# Designing a minibinder against glutathione-dependent formaldehyde-activating enzyme

The target is a bacterial glutathione-dependent formaldehyde-activating enzyme.

Target sequence: MKTTEISCLCGTVKVQLTGHPITQFYCHCDDCQATSGGAYIGVAVYPVDAVKIMQGELTTWTLKSLPRQRCAVCGTHVMAEVPGLAQVGIKANLLPKGEFKPDFHLHCRYAVLPVKDDLPHFKDLPASFGGTDGTSNW

Starting binder sequence: DIMEEFAKDHGFKDLEELYEWLETFFSKTPEEIDEVLEKMGFSEEEKEKFFKVYKNYVYNDFQ

Co-folded model of the target and the binder:
Amino acid sequence: MKTTEISCLCGTVKVQLTGHPITQFYCHCDDCQATSGGAYIGVAVYPVDAVKIMQGELTTWTLKSLPRQRCAVCGTHVMAEVPGLAQVGIKANLLPKGEFKPDFHLHCRYAVLPVKDDLPHFKDLPASFGGTDGTSNW
Amino acid sequence: DIMEEFAKDHGFKDLEELYEWLETFFSKTPEEIDEVLEKMGFSEEEKEKFFKVYKNYVYNDFQ
Repeated sequence: MKTTEISCLCGTVKVQLTGHPITQFYCHCDDCQATSGGAYIGVAVYPVDAVKIMQGELTTWTLKSLPRQRCAVCGTHVMAEVPGLAQVGIKANLLPKGEFKPDFHLHCRYAVLPVKDDLPHFKDLPASFGGTDGTSNW
Repeated sequence: DIMEEFAKDHGFKDLEELYEWLETFFSKTPEEIDEVLEKMGFSEEEKEKFFKVYKNYVYNDFQ
């Protein structure tokens, strides 16, 4: 099994990821923009059993329904739990170079910065996420 | 709309009532959710639709 280690900026929190992500995407939603301070954020989703905290403490806060976790020392936003699905969204900027391979963009309806690439730009969510598959024209 | 259709099909008054019910699952594992749906008499097809609806709700709240 492939093993990947990620850490917060200060190195206090270290997390081990096992295997490959279930899904990977860029999210342009308001919550991602606000909580991470970016125009959009990369997310790699793993099964909860594939994510192990190896050291350090995470502070948890819940925005709306999703528990989000950051390093208690430096504040690096590390992950968000997906309640009821046994999944964890890892912030992709923490992955080793070249390992993040997003398949699409979500919530493009809220985008502050259009991104022209060859990926699908879903206005909200794809059908696999119970959405309409409606896309934004970027 | 998958949310409105599900609410009608399962006797929810409106989307607010459906959403409140979906939120009761936030503390549960997928296995625990499956058990609740089985006790409610959901078929396998209805369970598949439930998880699609639930995933939609959670990932829209992700925003």

All structures and binding effects described here are computed, and none has been measured.

## 1. Phe25→Trp/Phe26→Met/Val58→Met

Predicted affinity for the target drops after Phe25→Trp/Phe26→Met/Val58→Met. In the starting design, our first baseline, binder Phe25 on helix 2 grazes target Gly84, Phe26 lies against target Ser65 and Pro83, and Val58 meets the same proline from helix 4. The variant cannot be placed on the target with confidence, so there are no new contacts to interpret and no single edit to blame. The baseline stays.

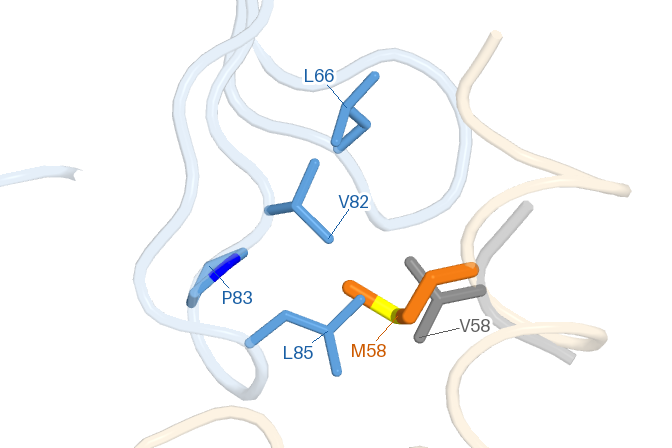
Val58→Met near target Leu66, Val82, Pro83 and Leu85, with the old side chain gray, the new one orange and target residues blue. Each close-up shows one of several predicted models, with close polar atoms joined by dashes; the description keeps to bonds found in a majority of the models.

## 2. Lys52→Arg/Phe62→Leu

Following Lys52→Arg/Phe62→Leu, the target is expected to be bound about as well as by the baseline. On helix 4, arginine trades lysine's contact with target Gly130 for a hydrogen bond to the target backbone at Ala127. In the binder's C-terminal tail, leucine rests against target Leu66 as phenylalanine does. The exchange looks even, and neither edit is kept.

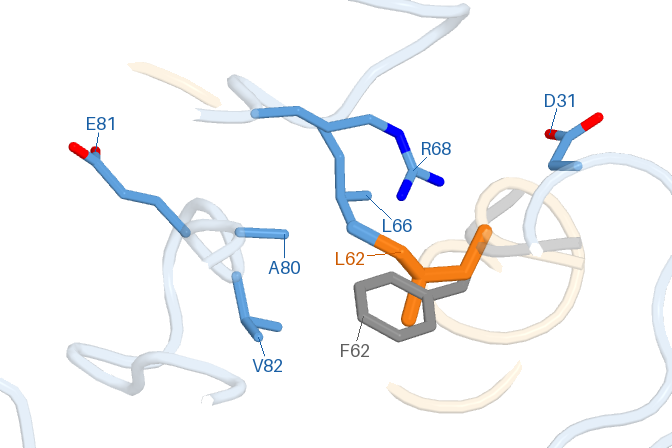
Phe62→Leu beside target Leu66, Arg68 and Val82.

## 3. Gln63→Arg

For binding to the target, Gln63→Arg is predicted to be inconsequential. Either terminal residue touches target Tyr110 and hydrogen-bonds through its backbone to target Lys64. Arginine adds a hydrogen bond to Tyr110 and a backbone-to-backbone bond with target Asp31, while binder Asp61 loses its packing against target Ser65. Polar bonds at a chain end may gain little in competition with water. The baseline is unchanged.

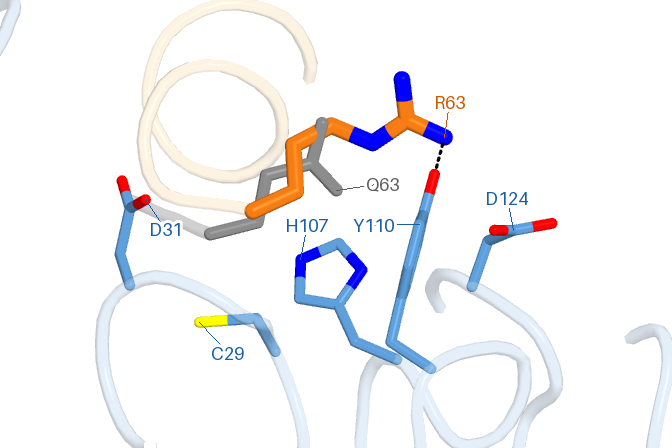
Gln63→Arg with target Asp31, His107 and Tyr110.

## 4. Phe62→Leu

Carrying Phe62→Leu alone, the binder is predicted to attach about as firmly as the baseline. Both side chains meet target Leu66, which suggests that this hydrophobic contact does not need an aromatic ring. The edit is not carried forward.

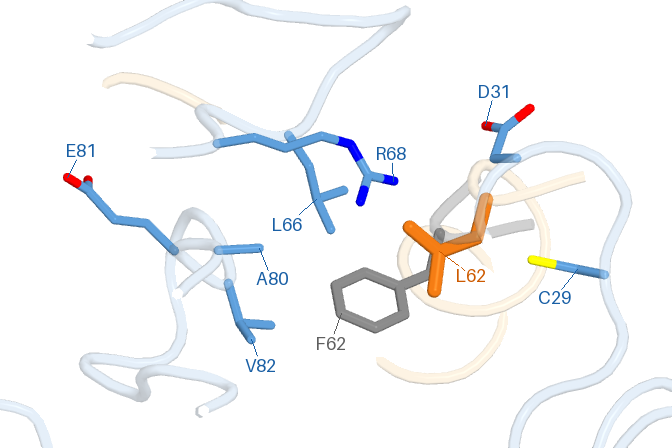
Phe62→Leu among target Asp31, Leu66, Arg68 and Val82.

## 5. Asn56→Lys/Phe62→Met

Modelled engagement of the target by the Asn56→Lys/Phe62→Met variant is essentially unchanged. Asn56, on helix 4, hydrogen-bonds to the target backbone at Phe129 and Gly130. Lysine still touches Gly130 and bonds to Phe129 through its own backbone. Methionine preserves the contact with target Leu66, and binder Tyr59 gains a hydrogen bond to target Gln87. These shifts may cancel, and neither edit is retained.

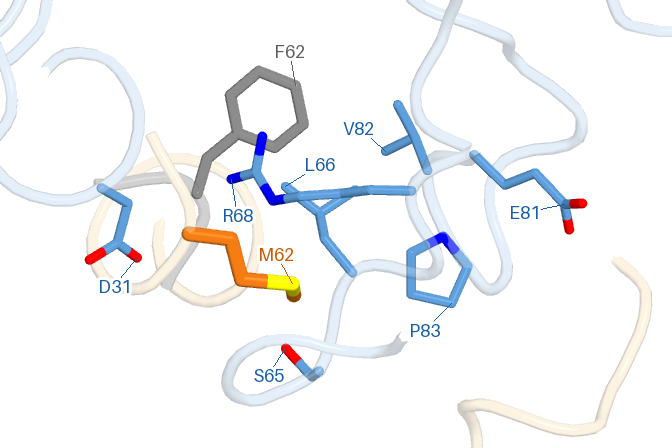
Phe62→Met near target Ser65, Leu66 and Val82.

## 6. Lys52→Met

Computed affinity improves after Lys52→Met. Where lysine reaches only target Gly130, methionine lies along Ser128, Phe129 and Gly130. A flexible, uncharged side chain probably settles against this target loop more easily, having no charge to keep hydrated. Binder Lys55 also gains a hydrogen bond to the Ser128 backbone, although binder Asp61 stops packing against target Ser65. This variant becomes the baseline.

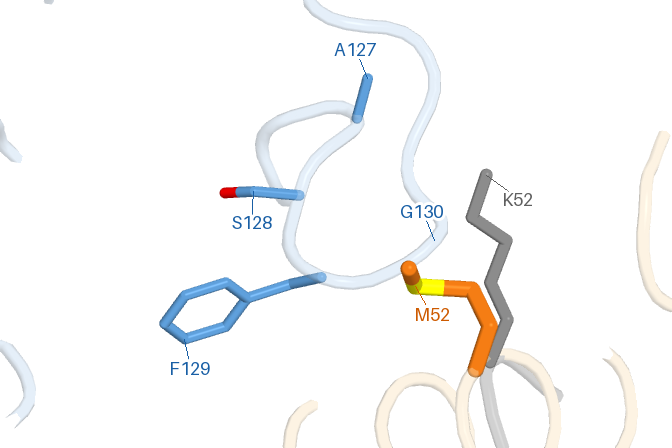
Lys52→Met beside target Ala127, Ser128, Phe129 and Gly130.

## 7. Phe62→Met/Gln63→Arg

Following Phe62→Met/Gln63→Arg, the target is predicted to be bound better than by the baseline. Methionine maintains the contact with target Leu66. In this baseline Gln63 only brushes target Cys29, Asp30 and Asp31, whereas arginine leans on target Tyr110 and forms a backbone-to-backbone hydrogen bond with Asp30, perhaps steadying the tail. Each edit has appeared in a neutral variant, so the gain may depend on their pairing or on binder Met52. Both join the baseline.

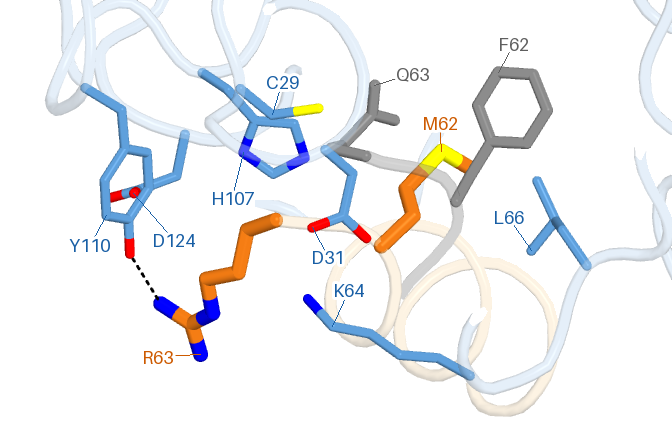
Phe62→Met/Gln63→Arg with target Asp31, Lys64, Leu66 and Tyr110.

## 8. Met52→Phe/Met62→Ile/Arg63→Gln

For predicted binding, Met52→Phe/Met62→Ile/Arg63→Gln is very harmful. Phenylalanine retains target Gly130 but loses Ser128 and Phe129, possibly because a rigid ring cannot follow that loop, and binder Ile2 also leaves Gly130. Ile62 still meets target Leu66, while glutamine gives up target Asp30 and Tyr110 for Cys29 and His107. Separate regions change together, so the damage cannot be apportioned. All three edits are dropped.

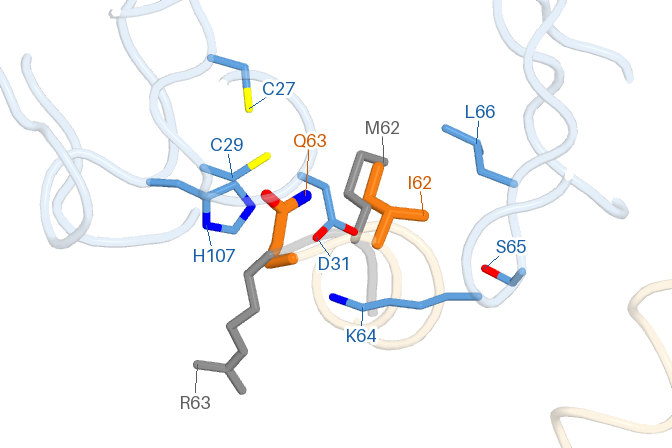
Met62→Ile/Arg63→Gln near target Cys29, Leu66 and His107.

## 9. Ile2→Gln/Val58→Arg

Carrying Ile2→Gln/Val58→Arg, the binder is expected to attach less firmly. Position 2, on helix 1, touches target Gly130 either way. Arginine exchanges valine's contact with target Pro83 for one with Val82 and a hydrogen bond to the Ser65 backbone. Binder Phe26 and Tyr54 also lose their hold on Pro83, so a long, charged side chain may disrupt the packing around this proline, though its effect is not isolated. The baseline stands.

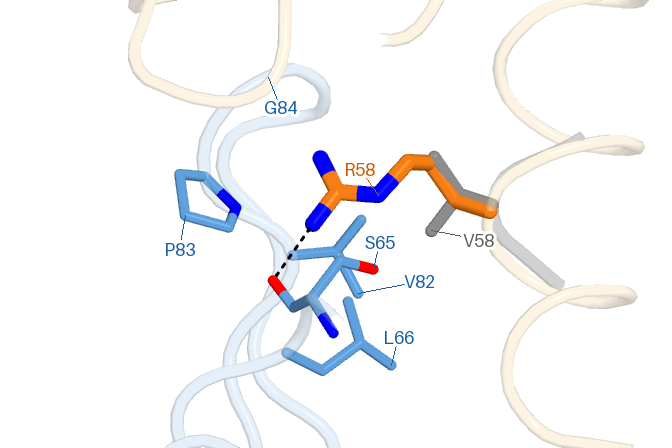
Val58→Arg beside target Ser65, Val82 and Pro83.

## 10. Phe26→His/Lys28→His/Asp61→Ile

Predicted engagement of the target strengthens in the Phe26→His/Lys28→His/Asp61→Ile variant. His26 keeps target Pro83 but loses Ser65, and binder loop position 28 only skims target Gly84 before and after. At the end of helix 4, isoleucine replaces aspartate's hydrogen bonds to Ser65 with packing against target Lys64 and Leu66, while binder Val58 gains target Val82. Added nonpolar contact is a plausible cause, but no edit can be credited individually. All three enter the baseline.

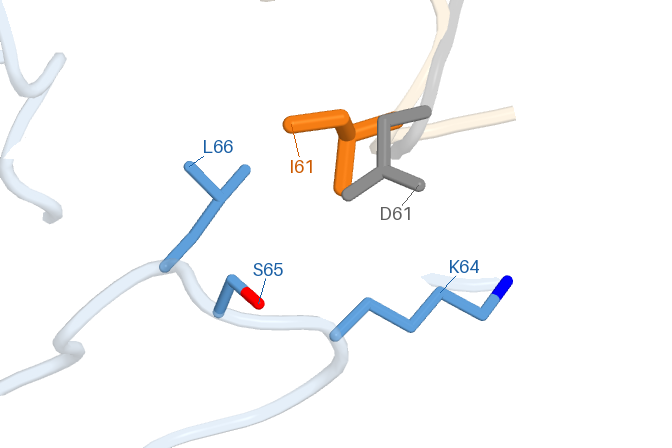
Asp61→Ile alongside target Lys64, Ser65 and Leu66.

## 11. His26→Phe/Tyr54→Leu

After His26→Phe/Tyr54→Leu, predicted affinity rises. The restored phenylalanine again touches target Ser65 as well as Pro83. On helix 4, leucine gives up tyrosine's packing and hydrogen bond with Pro83 but stays against target Gly84 and Leu85. That bond therefore seems dispensable, although the gain could come from either edit or both. This variant is the new baseline.

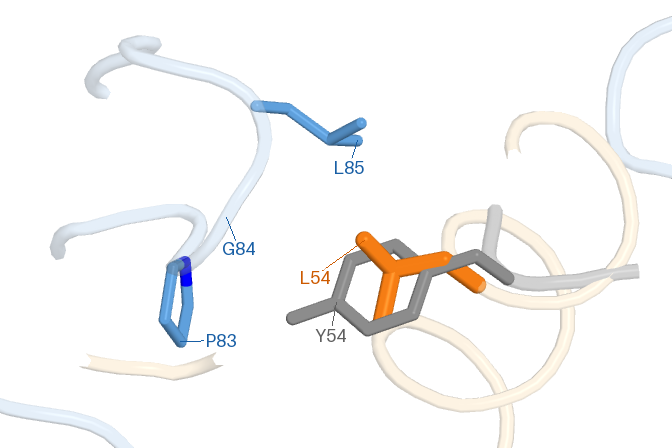
Tyr54→Leu beside target Pro83, Gly84 and Leu85.

## 12. Asp9→Asn/Asn56→Tyr/Tyr57→His

Following Asp9→Asn/Asn56→Tyr/Tyr57→His, the target is computed to be held about as well as by the baseline. Binder positions 9 and 57, on helices 1 and 4, make no consistent contact in either form. Tyr56 loses asparagine's hydrogen bonds to the target backbone and instead spreads across target Leu125, Phe129, Gly130 and Gly131. None of the edits is kept.

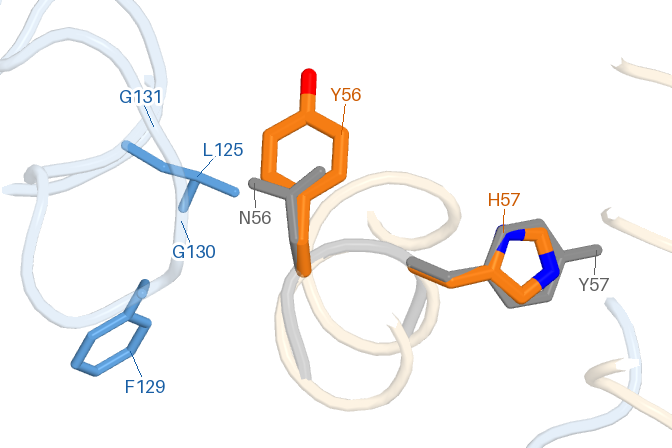
Asn56→Tyr/Tyr57→His with target Leu125, Phe129, Gly130 and Gly131.

## 13. Asn56→Tyr

For modelled binding, Asn56→Tyr alone makes little difference. The ring covers the same target residues, while binder Phe26 gains contact with target Leu66 and binder Ile61 gains packing and a backbone hydrogen bond with target Lys64. The broader contact probably just compensates for asparagine's lost bonds to the Phe129 and Gly130 backbone. Asn56 stays.

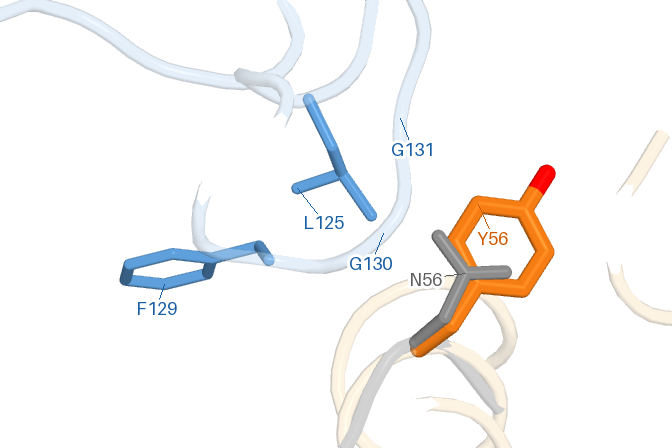
Asn56→Tyr near target Leu125, Phe129, Gly130 and Gly131.

## 14. Trp21→Phe

Carrying Trp21→Phe, the binder is predicted to attach with much the same firmness. Neither ring at this helix 2 position has a lasting contact with the target, which fits the result. Elsewhere, binder Ile61 picks up target Lys64 and binder Ile2 lets go of target Gly130. The baseline keeps tryptophan.

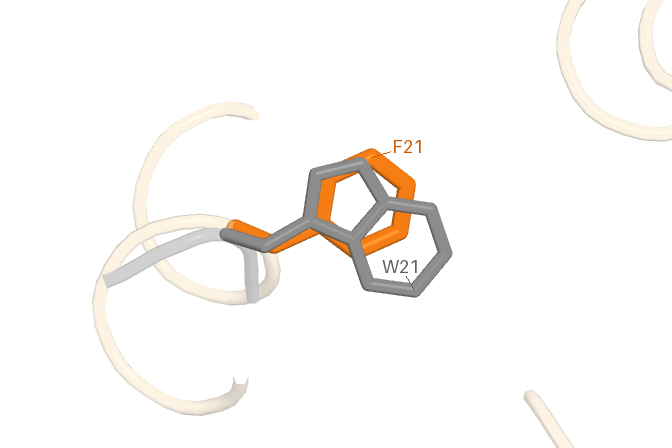
Trp21→Phe, with no target residue close enough to be drawn.

## 15. Phe51→Met/Ile61→Arg

Computed engagement of the target weakens in the Phe51→Met/Ile61→Arg variant. Position 51, on helix 4, only grazes target Gly84 and Leu85 with either side chain. Arginine keeps target Leu66 and adds both packing against Lys64 and a hydrogen bond to its backbone. The contacts thus do not explain the loss, and either edit could be responsible. Both are discarded.

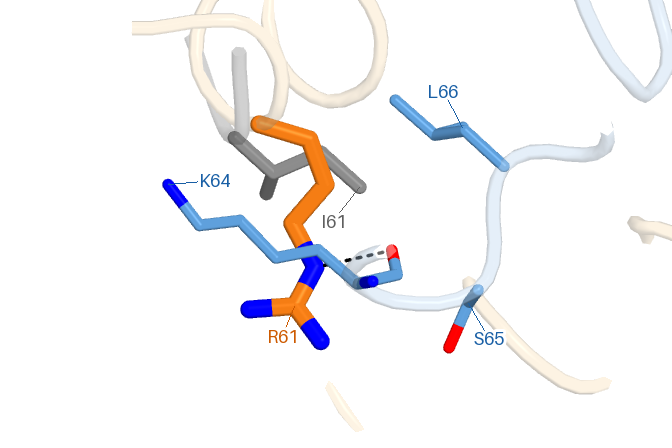
Ile61→Arg alongside target Lys64, Ser65 and Leu66.

## 16. Val36→Ile

Predicted affinity is about the same after Val36→Ile. The edit adds a methylene group at a helix 3 position where neither residue consistently reaches the target, so little change is unsurprising. Valine remains in the baseline.

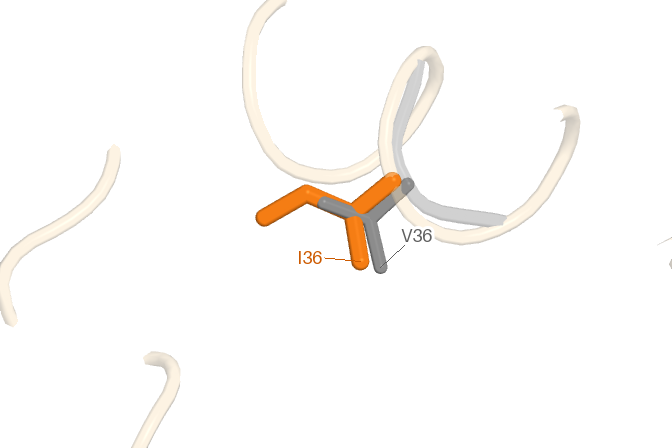
Val36→Ile, with no target residue near enough to appear.

## 17. Phe51→Trp/Arg63→Lys

Following Phe51→Trp/Arg63→Lys, the target is expected to be bound roughly as well as by the baseline. The larger ring at 51 settles against target Leu85. Lysine keeps arginine's contact with target Tyr110 and its backbone hydrogen bond to target Lys64, and also reaches His107. Binder Ile61 gains contact with Lys64 too. These additions bring no clear advantage, and the baseline holds.

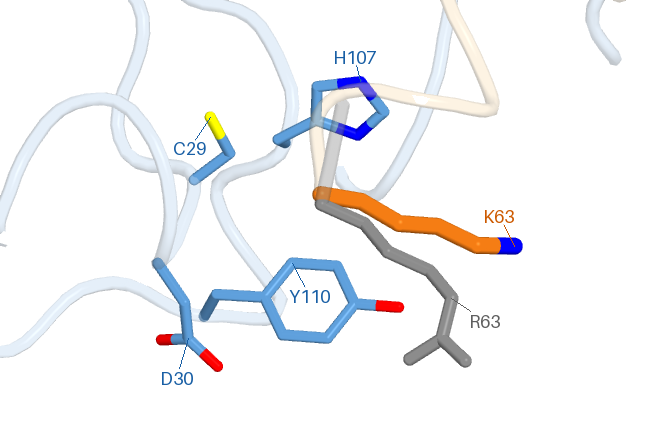
Arg63→Lys near target Cys29, Asp30, His107 and Tyr110.

## 18. Met62→Ile/Arg63→His

For binding to the target, Met62→Ile/Arg63→His is predicted to be harmful. Isoleucine still touches target Leu66, and histidine meets target His107 and Tyr110, hydrogen-bonding to the latter. However, the tail's backbone loses its hydrogen bonds from position 62 to His107 and from 63 to target Lys64, and binder Val58 leaves target Val82. A β-branched residue at 62 may constrain the tail, which would also fit variant 8, but isoleucine is never tested there alone. Neither edit is kept.

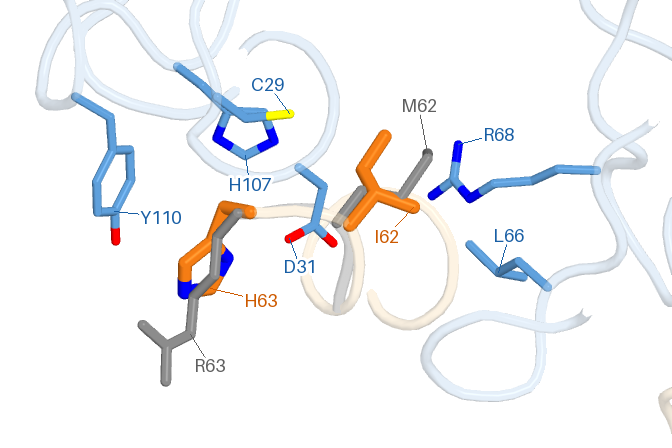
Met62→Ile/Arg63→His with target Leu66, His107 and Tyr110.

## The resulting design

The best design is variant 11, predicted to bind far better than the start, with a confidently modelled interface. Its net edits are Lys28→His/Lys52→Met/Tyr54→Leu/Asp61→Ile/Phe62→Met/Gln63→Arg.

Final binder sequence: DIMEEFAKDHGFKDLEELYEWLETFFSHTPEEIDEVLEKMGFSEEEKEKFFMVLKNYVYNIMR

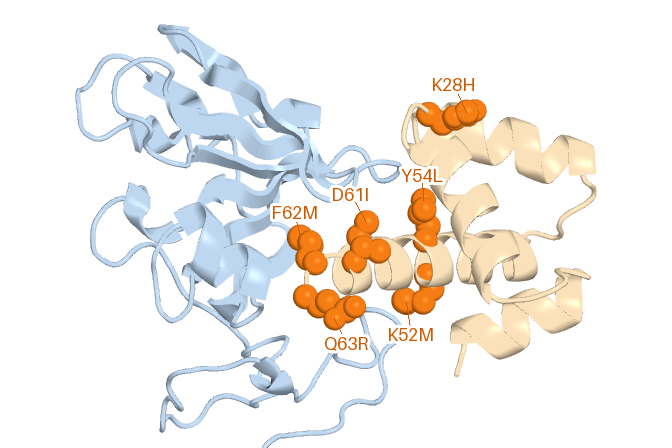
The whole final complex, with the target pale blue, the binder pale orange and side chains that differ from the start as orange spheres.

## What this target wants from a binder

The predictions favor an interface carried mainly by helix 4 and the tail. Against the target's Ser128–Gly130 loop they prefer flexible, nonpolar methionine at binder position 52, the only gain traced to a single edit. Binder Lys55 and Asn56 hydrogen-bond to that loop's backbone, though tyrosine serves about equally at 56. Binder Tyr59, never edited, sits among target Phe25, Val82, Leu125 and Phe129.

Around target Val82–Ala86, the favored design is largely hydrophobic, with Phe26, Pro30, Ile33, Leu54 and a compact Val58. Binder Ile61 and Met62 give target Leu66 nonpolar partners, and binder Glu23 hydrogen-bonds to target Ser65. At position 63, a long basic side chain, arginine or lysine, lies against target Tyr110, while the tail's backbone bonds to target Lys64 and His107.

The predictions caution against longer side chains at 58, phenylalanine at 52, arginine at 61 and isoleucine at 62, although each is seen only alongside other edits. They favor preserving nonpolar packing and the tail's backbone bonds over simply adding side-chain hydrogen bonds, and they give no reward for the conservative edits away from the interface.